Student: The target is a bacterial transcription regulator PadR N-terminal domain-containing protein.

Target sequence: MKLTKLDYDNAVDRDLYSGLIRLHILHHAVEEPIFGLGMAEELARHGYRISPGTLYPLLHGLEKKGYLKSKQVREGKSLRKVYRATPRGRKALIAAKGKVRELIGELMEGKERW

Starting minibinder: QHSRSYYSLAEYAGERAEYLEGEAFQQSGERRRQVAELAEYYRRSSAEAFAEFERLARTDPAYRRVYEAIQAQ

Co-folded model of the target and the binder:
Amino acid sequence: MKLTKLDYDNAVDRDLYSGLIRLHILHHAVEEPIFGLGMAEELARHGYRISPGTLYPLLHGLEKKGYLKSKQVREGKSLRKVYRATPRGRKALIAAKGKVRELIGELMEGKERW
Amino acid sequence: QHSRSYYSLAEYAGERAEYLEGEAFQQSGERRRQVAELAEYYRRSSAEAFAEFERLARTDPAYRRVYEAIQAQ
């Protein structure tokens, strides 16, 4: 089933998908250092539309909580800020995956009655 | 006066460019082109500021110390 495009700047979409978007961000930052634009592109592949005005405060918040760390790197001739998951962020992702697995089990089992 | 000021300008302009590239990604048509042009302006500004920082670091010990501290991170 194709995911419906979600506009994270929409307040209703934010209420329902806030945690999922944060988990997507953390997951990708664990796999590799990622630019803000790269993060926006990856989220769009998963059906999440998010503006820079919303995305960058989310990234900054995750960094303030110690889940991400940013570093300036040279990309071509200019500087870019990249984000990478911290050890605390990696731990948090592992724990969250357990919760996601539990939730999926509940949602799918209800569907399978009858 | 600050031997880090050109580097800080390069950081700021790079962050502005990144933000605008994200905006352009959300746009289409003429709006995307207009935003992308502004993003490119900030990309050039970042590159120019960083090049000036590097140029000064070749001959000015205060700038060189900052340059080396950044490279050691």

Tutor: All the structures and outcomes here are computed, and none is measured.

Student: Is Gln26Met predicted to bind worse than the starting design?

Tutor: No, better. Gln26, in the binder's first helix, hydrogen-bonds to the target's Arg49 and the backbone of Ile50. Met26 has a backbone hydrogen bond to Arg49 and lies against Arg49, Ile50 and Ser51. This loop seems to reward a flexible, nonpolar side chain, even though the binder's Ser46 loses a hydrogen bond elsewhere. This design becomes the reference.

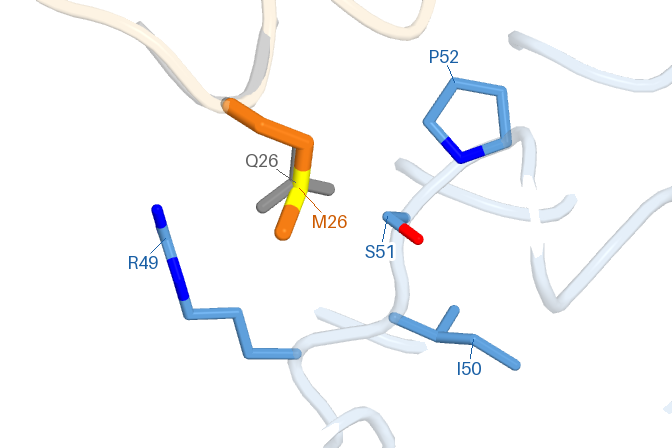
Gln26Met beside target residues Arg49 to Pro52, with the old side chain gray, the new one orange and the target's residues blue. In every panel, a dashed line is a polar contact in that particular model; the text goes by what most predictions agree on, which may be fewer bonds.

Student: Would Glu18Asp leave predicted binding unaffected?

Tutor: No, it would rise sharply. In the first helix, Glu18 touches the target's Phe35 and hydrogen-bonds to Tyr56 and the backbone of Gly36 and Leu37. Asp18 gives these up, keeps the salt bridge to Arg80 and bonds to the backbone of Lys81, while the binder's Ser46 regains its bond to the target's Leu79. Perhaps the shorter acid fits with less strain. The change is kept.

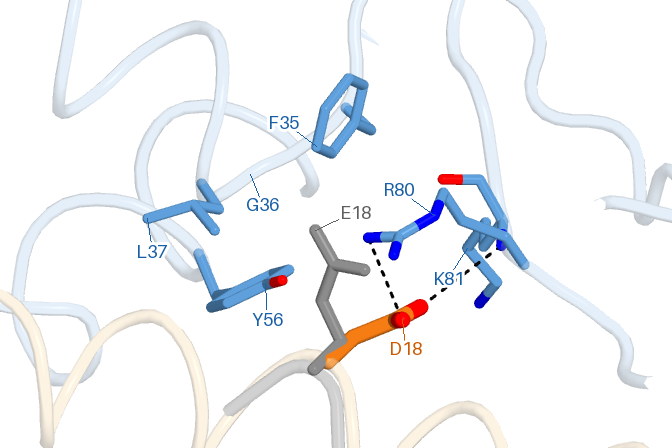
Glu18Asp with the target's Phe35, Gly36, Leu37, Tyr56, Arg80 and Lys81.

Student: Is Ser46Asn/Phe50Ile predicted to improve on the reference?

Tutor: Yes, an improvement. Both sit in the second helix, facing target strands. Asn46 retains serine's hydrogen bond to the Leu79 backbone and also rests against that residue, while Ile50 covers the target's Arg74 and Leu79 as phenylalanine does. A snugger fit may outweigh the contacts lost by the binder's Ala10, Glu15 and Asp18, but neither change can be credited alone. Both carry forward.

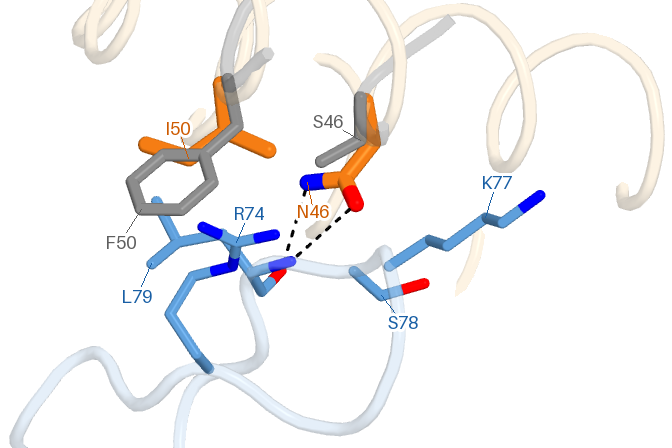
Ser46Asn/Phe50Ile with the target's Arg74, Lys77, Ser78 and Leu79.

Student: Would Glu21Met/Arg43Asp bind more weakly than the reference, or more strongly?

Tutor: More weakly, the prediction says. Asp43, in the second helix, removes a positive charge near the target's Arg80 and hydrogen-bonds to Ser78. But Met21, in the first, trades a salt bridge with Arg80 for contact with Leu37, and the binder's Phe25 slips off Leu37 and Ala40. Those losses may dominate. The reference stays.

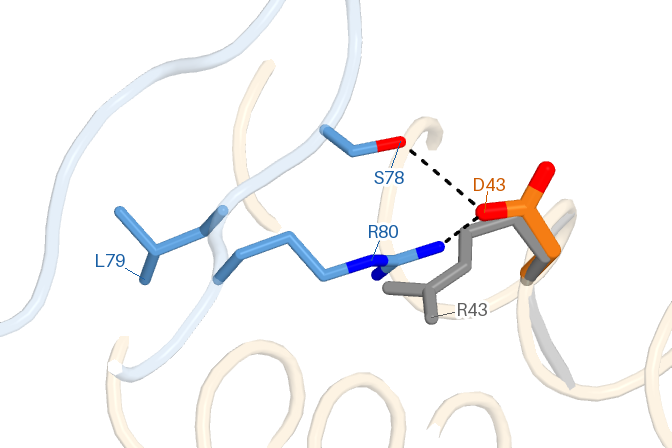
Arg43Asp with the target's Ser78, Leu79 and Arg80.

Student: Is Glu11Asp/Glu15Gln predicted to be worse than the reference?

Tutor: Yes, far worse. In the first helix, Asp11 hydrogen-bonds to the target's Gln72, which Glu11 simply leans on. Neutral Gln15 loses the salt bridge to Lys81 and only grazes it. The binder's Asp18 also loses its bridge to Arg80, and Tyr19 leaves the target's Tyr56. Weakened charge pairing is a plausible cause, though the two changes are not separated.

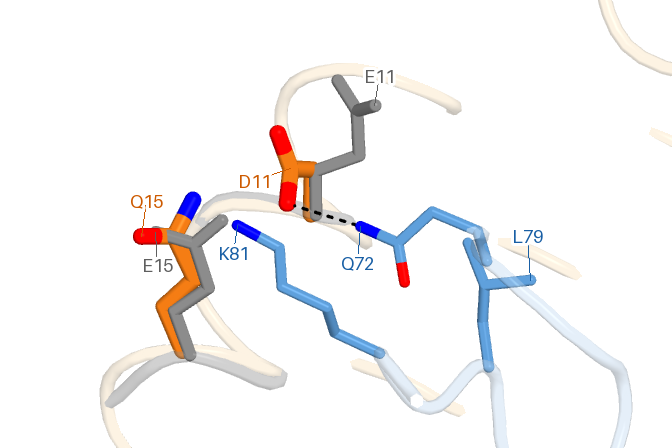
Glu11Asp/Glu15Gln with the target's Gln72, Leu79 and Lys81.

Student: Would Phe25Asn/Met26Glu leave predicted binding as it is?

Tutor: No, it would drop steeply, with no reliable placement of the binder. In the reference, Phe25 covers Leu37, Ala40, Glu41 and Ala44 on a target helix, and Met26 lines the nearby loop. Making both polar probably removes much of the hydrophobic contact holding this end of the first helix.

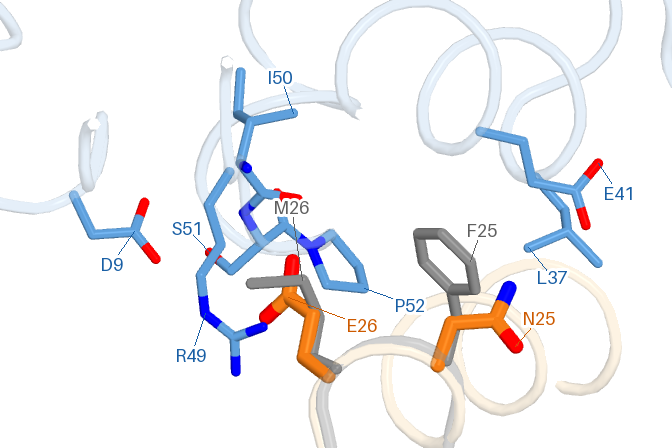
Phe25Asn/Met26Glu laid onto the earlier design's pose, with target residues including Leu37, Glu41, Arg49 and Ile50.

Student: Is Arg43Tyr expected to be an improvement?

Tutor: No, a large step backward, and the binding arrangement becomes uncertain. Arg43 sits near the target's Arg80, so removing its charge might seem helpful. The contacts don't explain the result; a rigid ring may simply fit poorly there.

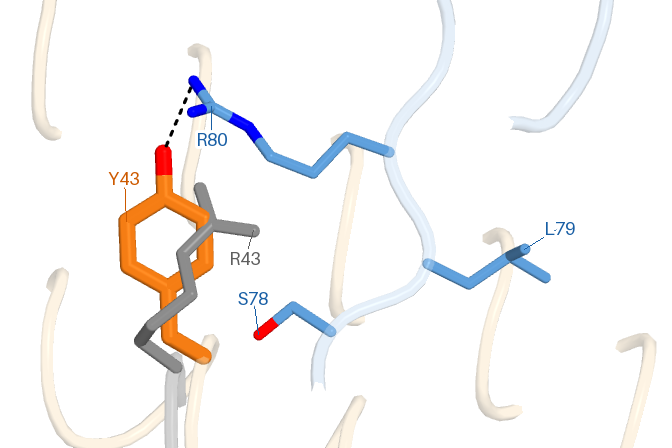
Arg43Tyr with the target's Ser78, Leu79 and Arg80.

Student: Would Glu21Leu be weaker than the reference, or stronger?

Tutor: Weaker, most likely. Like methionine earlier, leucine exchanges the salt bridge with the target's Arg80 for contact with Leu37. The binder's Phe25 again loses ground, this time at Ala40, Glu41 and Ala44. With this change isolated, I infer that the acid serves better than a hydrophobic group that may disturb the nearby ring.

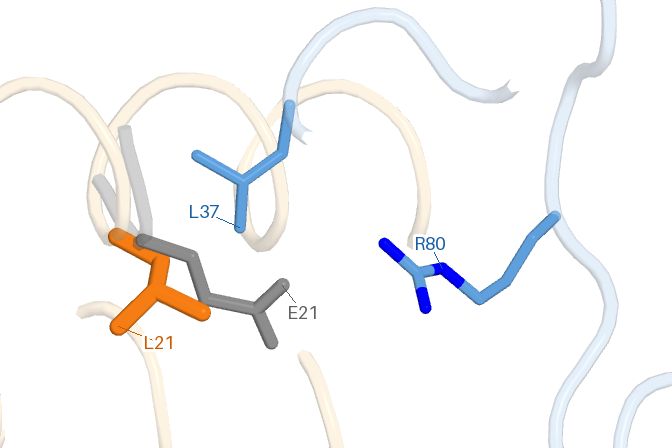
Glu21Leu with the target's Leu37 and Arg80.

Student: Is Tyr7Met/Glu54Arg predicted to bind worse than the reference?

Tutor: Yes, much worse, with no trustworthy model of the complex. Tyr7, early in the first helix, rests on the target's Leu79, and Glu54, in the second, forms a salt bridge with Arg74. Reversing that charge could cause repulsion, but losing the ring may contribute too.

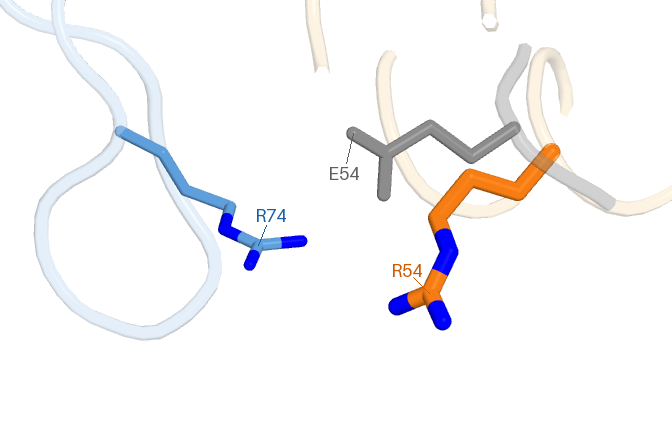
Glu54Arg with the target's Arg74.

Student: Would predicted binding be unaffected by Gly22Val?

Tutor: No, it would rise. Gly22, in the first helix, hardly reaches the target's Leu37 and Pro52. Valine nestles among Gly36, Leu37, Ala40, Pro52, Leu55 and Tyr56, apparently filling a hydrophobic hollow between target helices. The binder's Asp18 also gains a backbone hydrogen bond to Tyr56, and its Glu23 meets Pro52. This is the new reference.

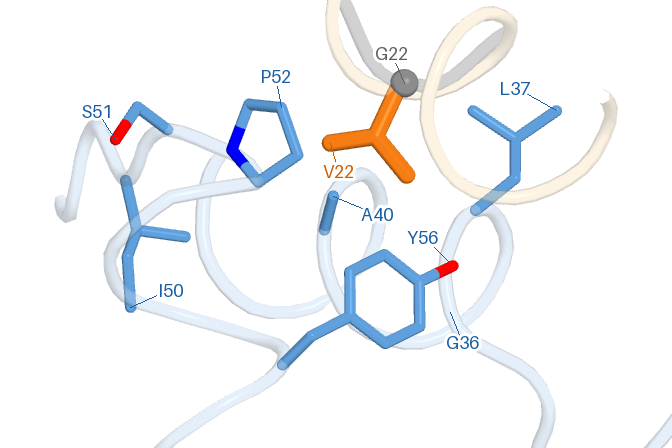
Gly22Val with target residues including Gly36, Leu37, Ala40, Pro52 and Tyr56.

Student: Does Ala47Pro/Ile50Phe improve on it in the predictions?

Tutor: No, it is a major setback, leaving no dependable pose. In the reference, Ala47 touches the target's Lys77, and Ile50 lies on Arg74 and Leu79. Earlier designs accommodate Phe50, so I suspect the proline, which lacks the backbone hydrogen a helix needs, though it is not tried alone.

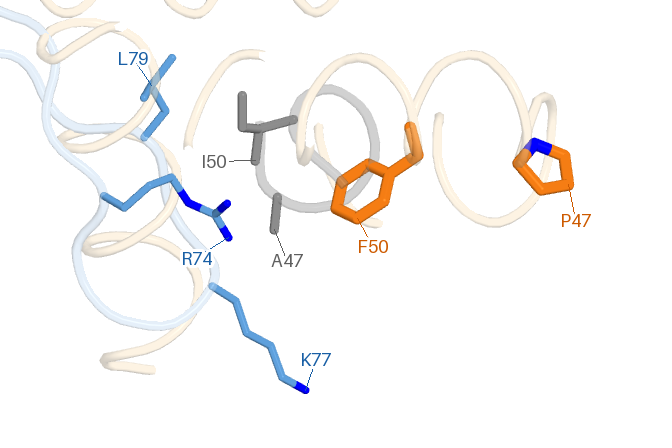
Ala47Pro/Ile50Phe laid onto the earlier design's pose, with the target's Arg74, Lys77 and Leu79.

Student: Would Gln73Asp bind more weakly or more strongly?

Tutor: Probably neither; the predictions are roughly equal. Gln73, at the binder's tail, only brushes the target's Lys71, and aspartate makes no lasting contact. The position seems too peripheral to matter, and the reference stands.

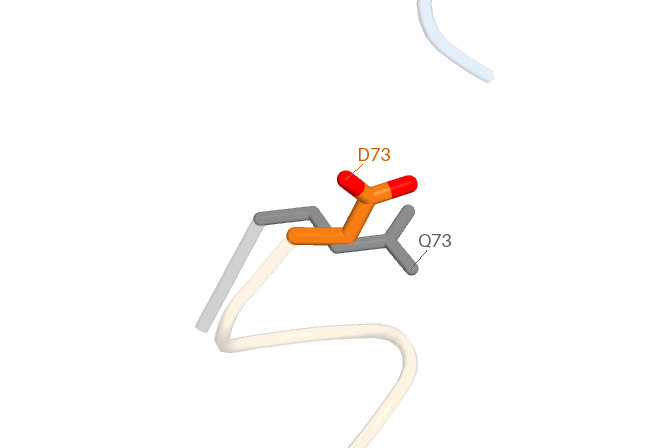
Gln73Asp, with no target residue near enough to be drawn.

Student: Is Tyr7Gln/Asp18Gly predicted to be worse than the reference?

Tutor: Yes, by a wide margin. Gln7 loses tyrosine's hold on the target's Leu79. Gly18 keeps the backbone hydrogen bond to Tyr56 but cannot pair with Arg80. The binder's Glu11, Asn46 and Ile50 also shed contacts, suggesting that the grip on the target strands loosens. Either change could be responsible.

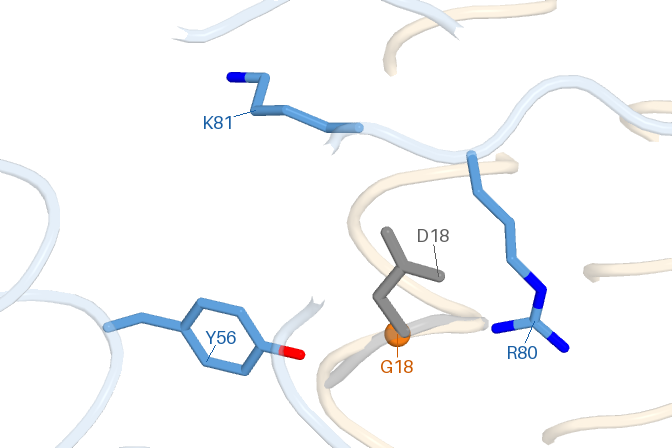
Asp18Gly with the target's Tyr56, Arg80 and Lys81.

Student: Would Tyr7Leu leave predicted binding unchanged?

Tutor: No, it would drop. Leucine scarcely reaches the target's Leu79, where tyrosine sits firmly. Hydrophobic character alone seems insufficient, and the ring's reach probably matters. That also fits the poorer designs containing Met7 or Gln7.

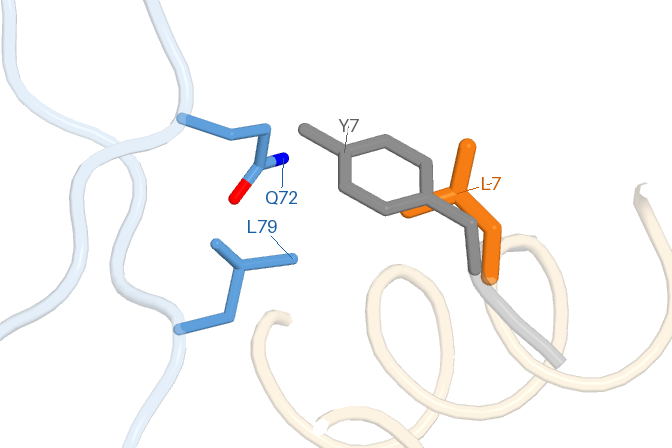
Tyr7Leu with the target's Gln72 and Leu79.

Student: Is Asn46His a predicted improvement?

Tutor: No, a big step back. Histidine keeps the hydrogen bond to the target's Leu79 backbone, but leans on Ser78 instead of Leu79. Meanwhile the binder's Tyr7, Glu11 and Tyr19 lose contact with the target's Leu79, Gln72 and Tyr56, respectively. The bulkier ring may shift the whole binder.

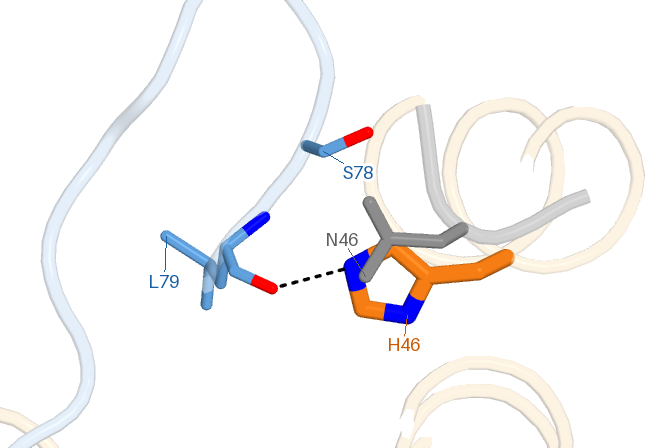
Asn46His with the target's Ser78 and Leu79.

Student: Would Glu21Val/Met26Asp be weaker or stronger?

Tutor: Much weaker, most likely. Neither new residue holds a stable contact, so the salt bridge to the target's Arg80 and the packing along Arg49 to Ser51 both disappear. The binder's Val22 also loses Gly36 and Leu55. Each change plausibly contributes, and the reference is retained.

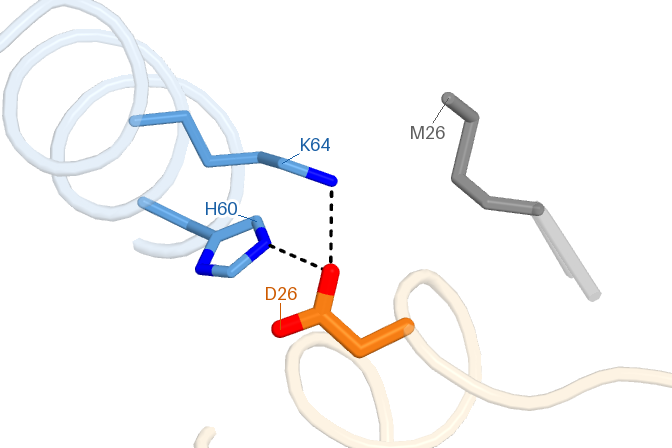
Met26Asp, with the old binder laid onto the new pose, beside the target's His60 and Lys64.

Student: Which design is best overall?

Tutor: The one carrying Glu18Asp/Gly22Val/Gln26Met/Ser46Asn/Phe50Ile. It is predicted to bind far better than the starting design, with a confidently modelled interface.

Final sequence: QHSRSYYSLAEYAGERADYLEVEAFMQSGERRRQVAELAEYYRRSNAEAIAEFERLARTDPAYRRVYEAIQAQ

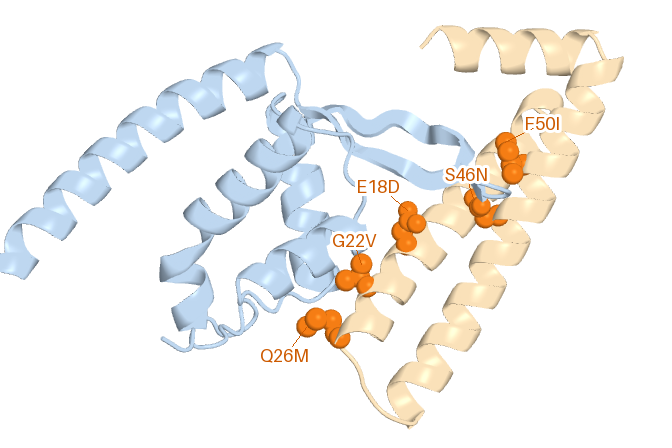
The whole final complex, with the target pale blue, the binder pale orange and side chains that differ from the start as orange spheres.

Student: What does this target want from a binder?

Tutor: The predictions favor nonpolar side chains against the target's helices and adjoining loop: valine at binder position 22 in the hollow, phenylalanine at 25 over Leu37 and Ala40, and methionine at 26 along Arg49 to Ser51. They favor acids facing the basic strands: Asp18 and Glu21 for the target's Arg80 and, on evidence from paired changes, Glu15 for Lys81 and Glu54 for Arg74. Around the target's Leu79, they favor tyrosine at 7 and the combination of Asn46 and Ile50.

They disfavor replacing those acids with neutral or positive residues, shortening Tyr7, and putting tyrosine at 43 or histidine at 46. Acids at 26 and proline at 47 also look worth avoiding, although both appear only alongside other changes.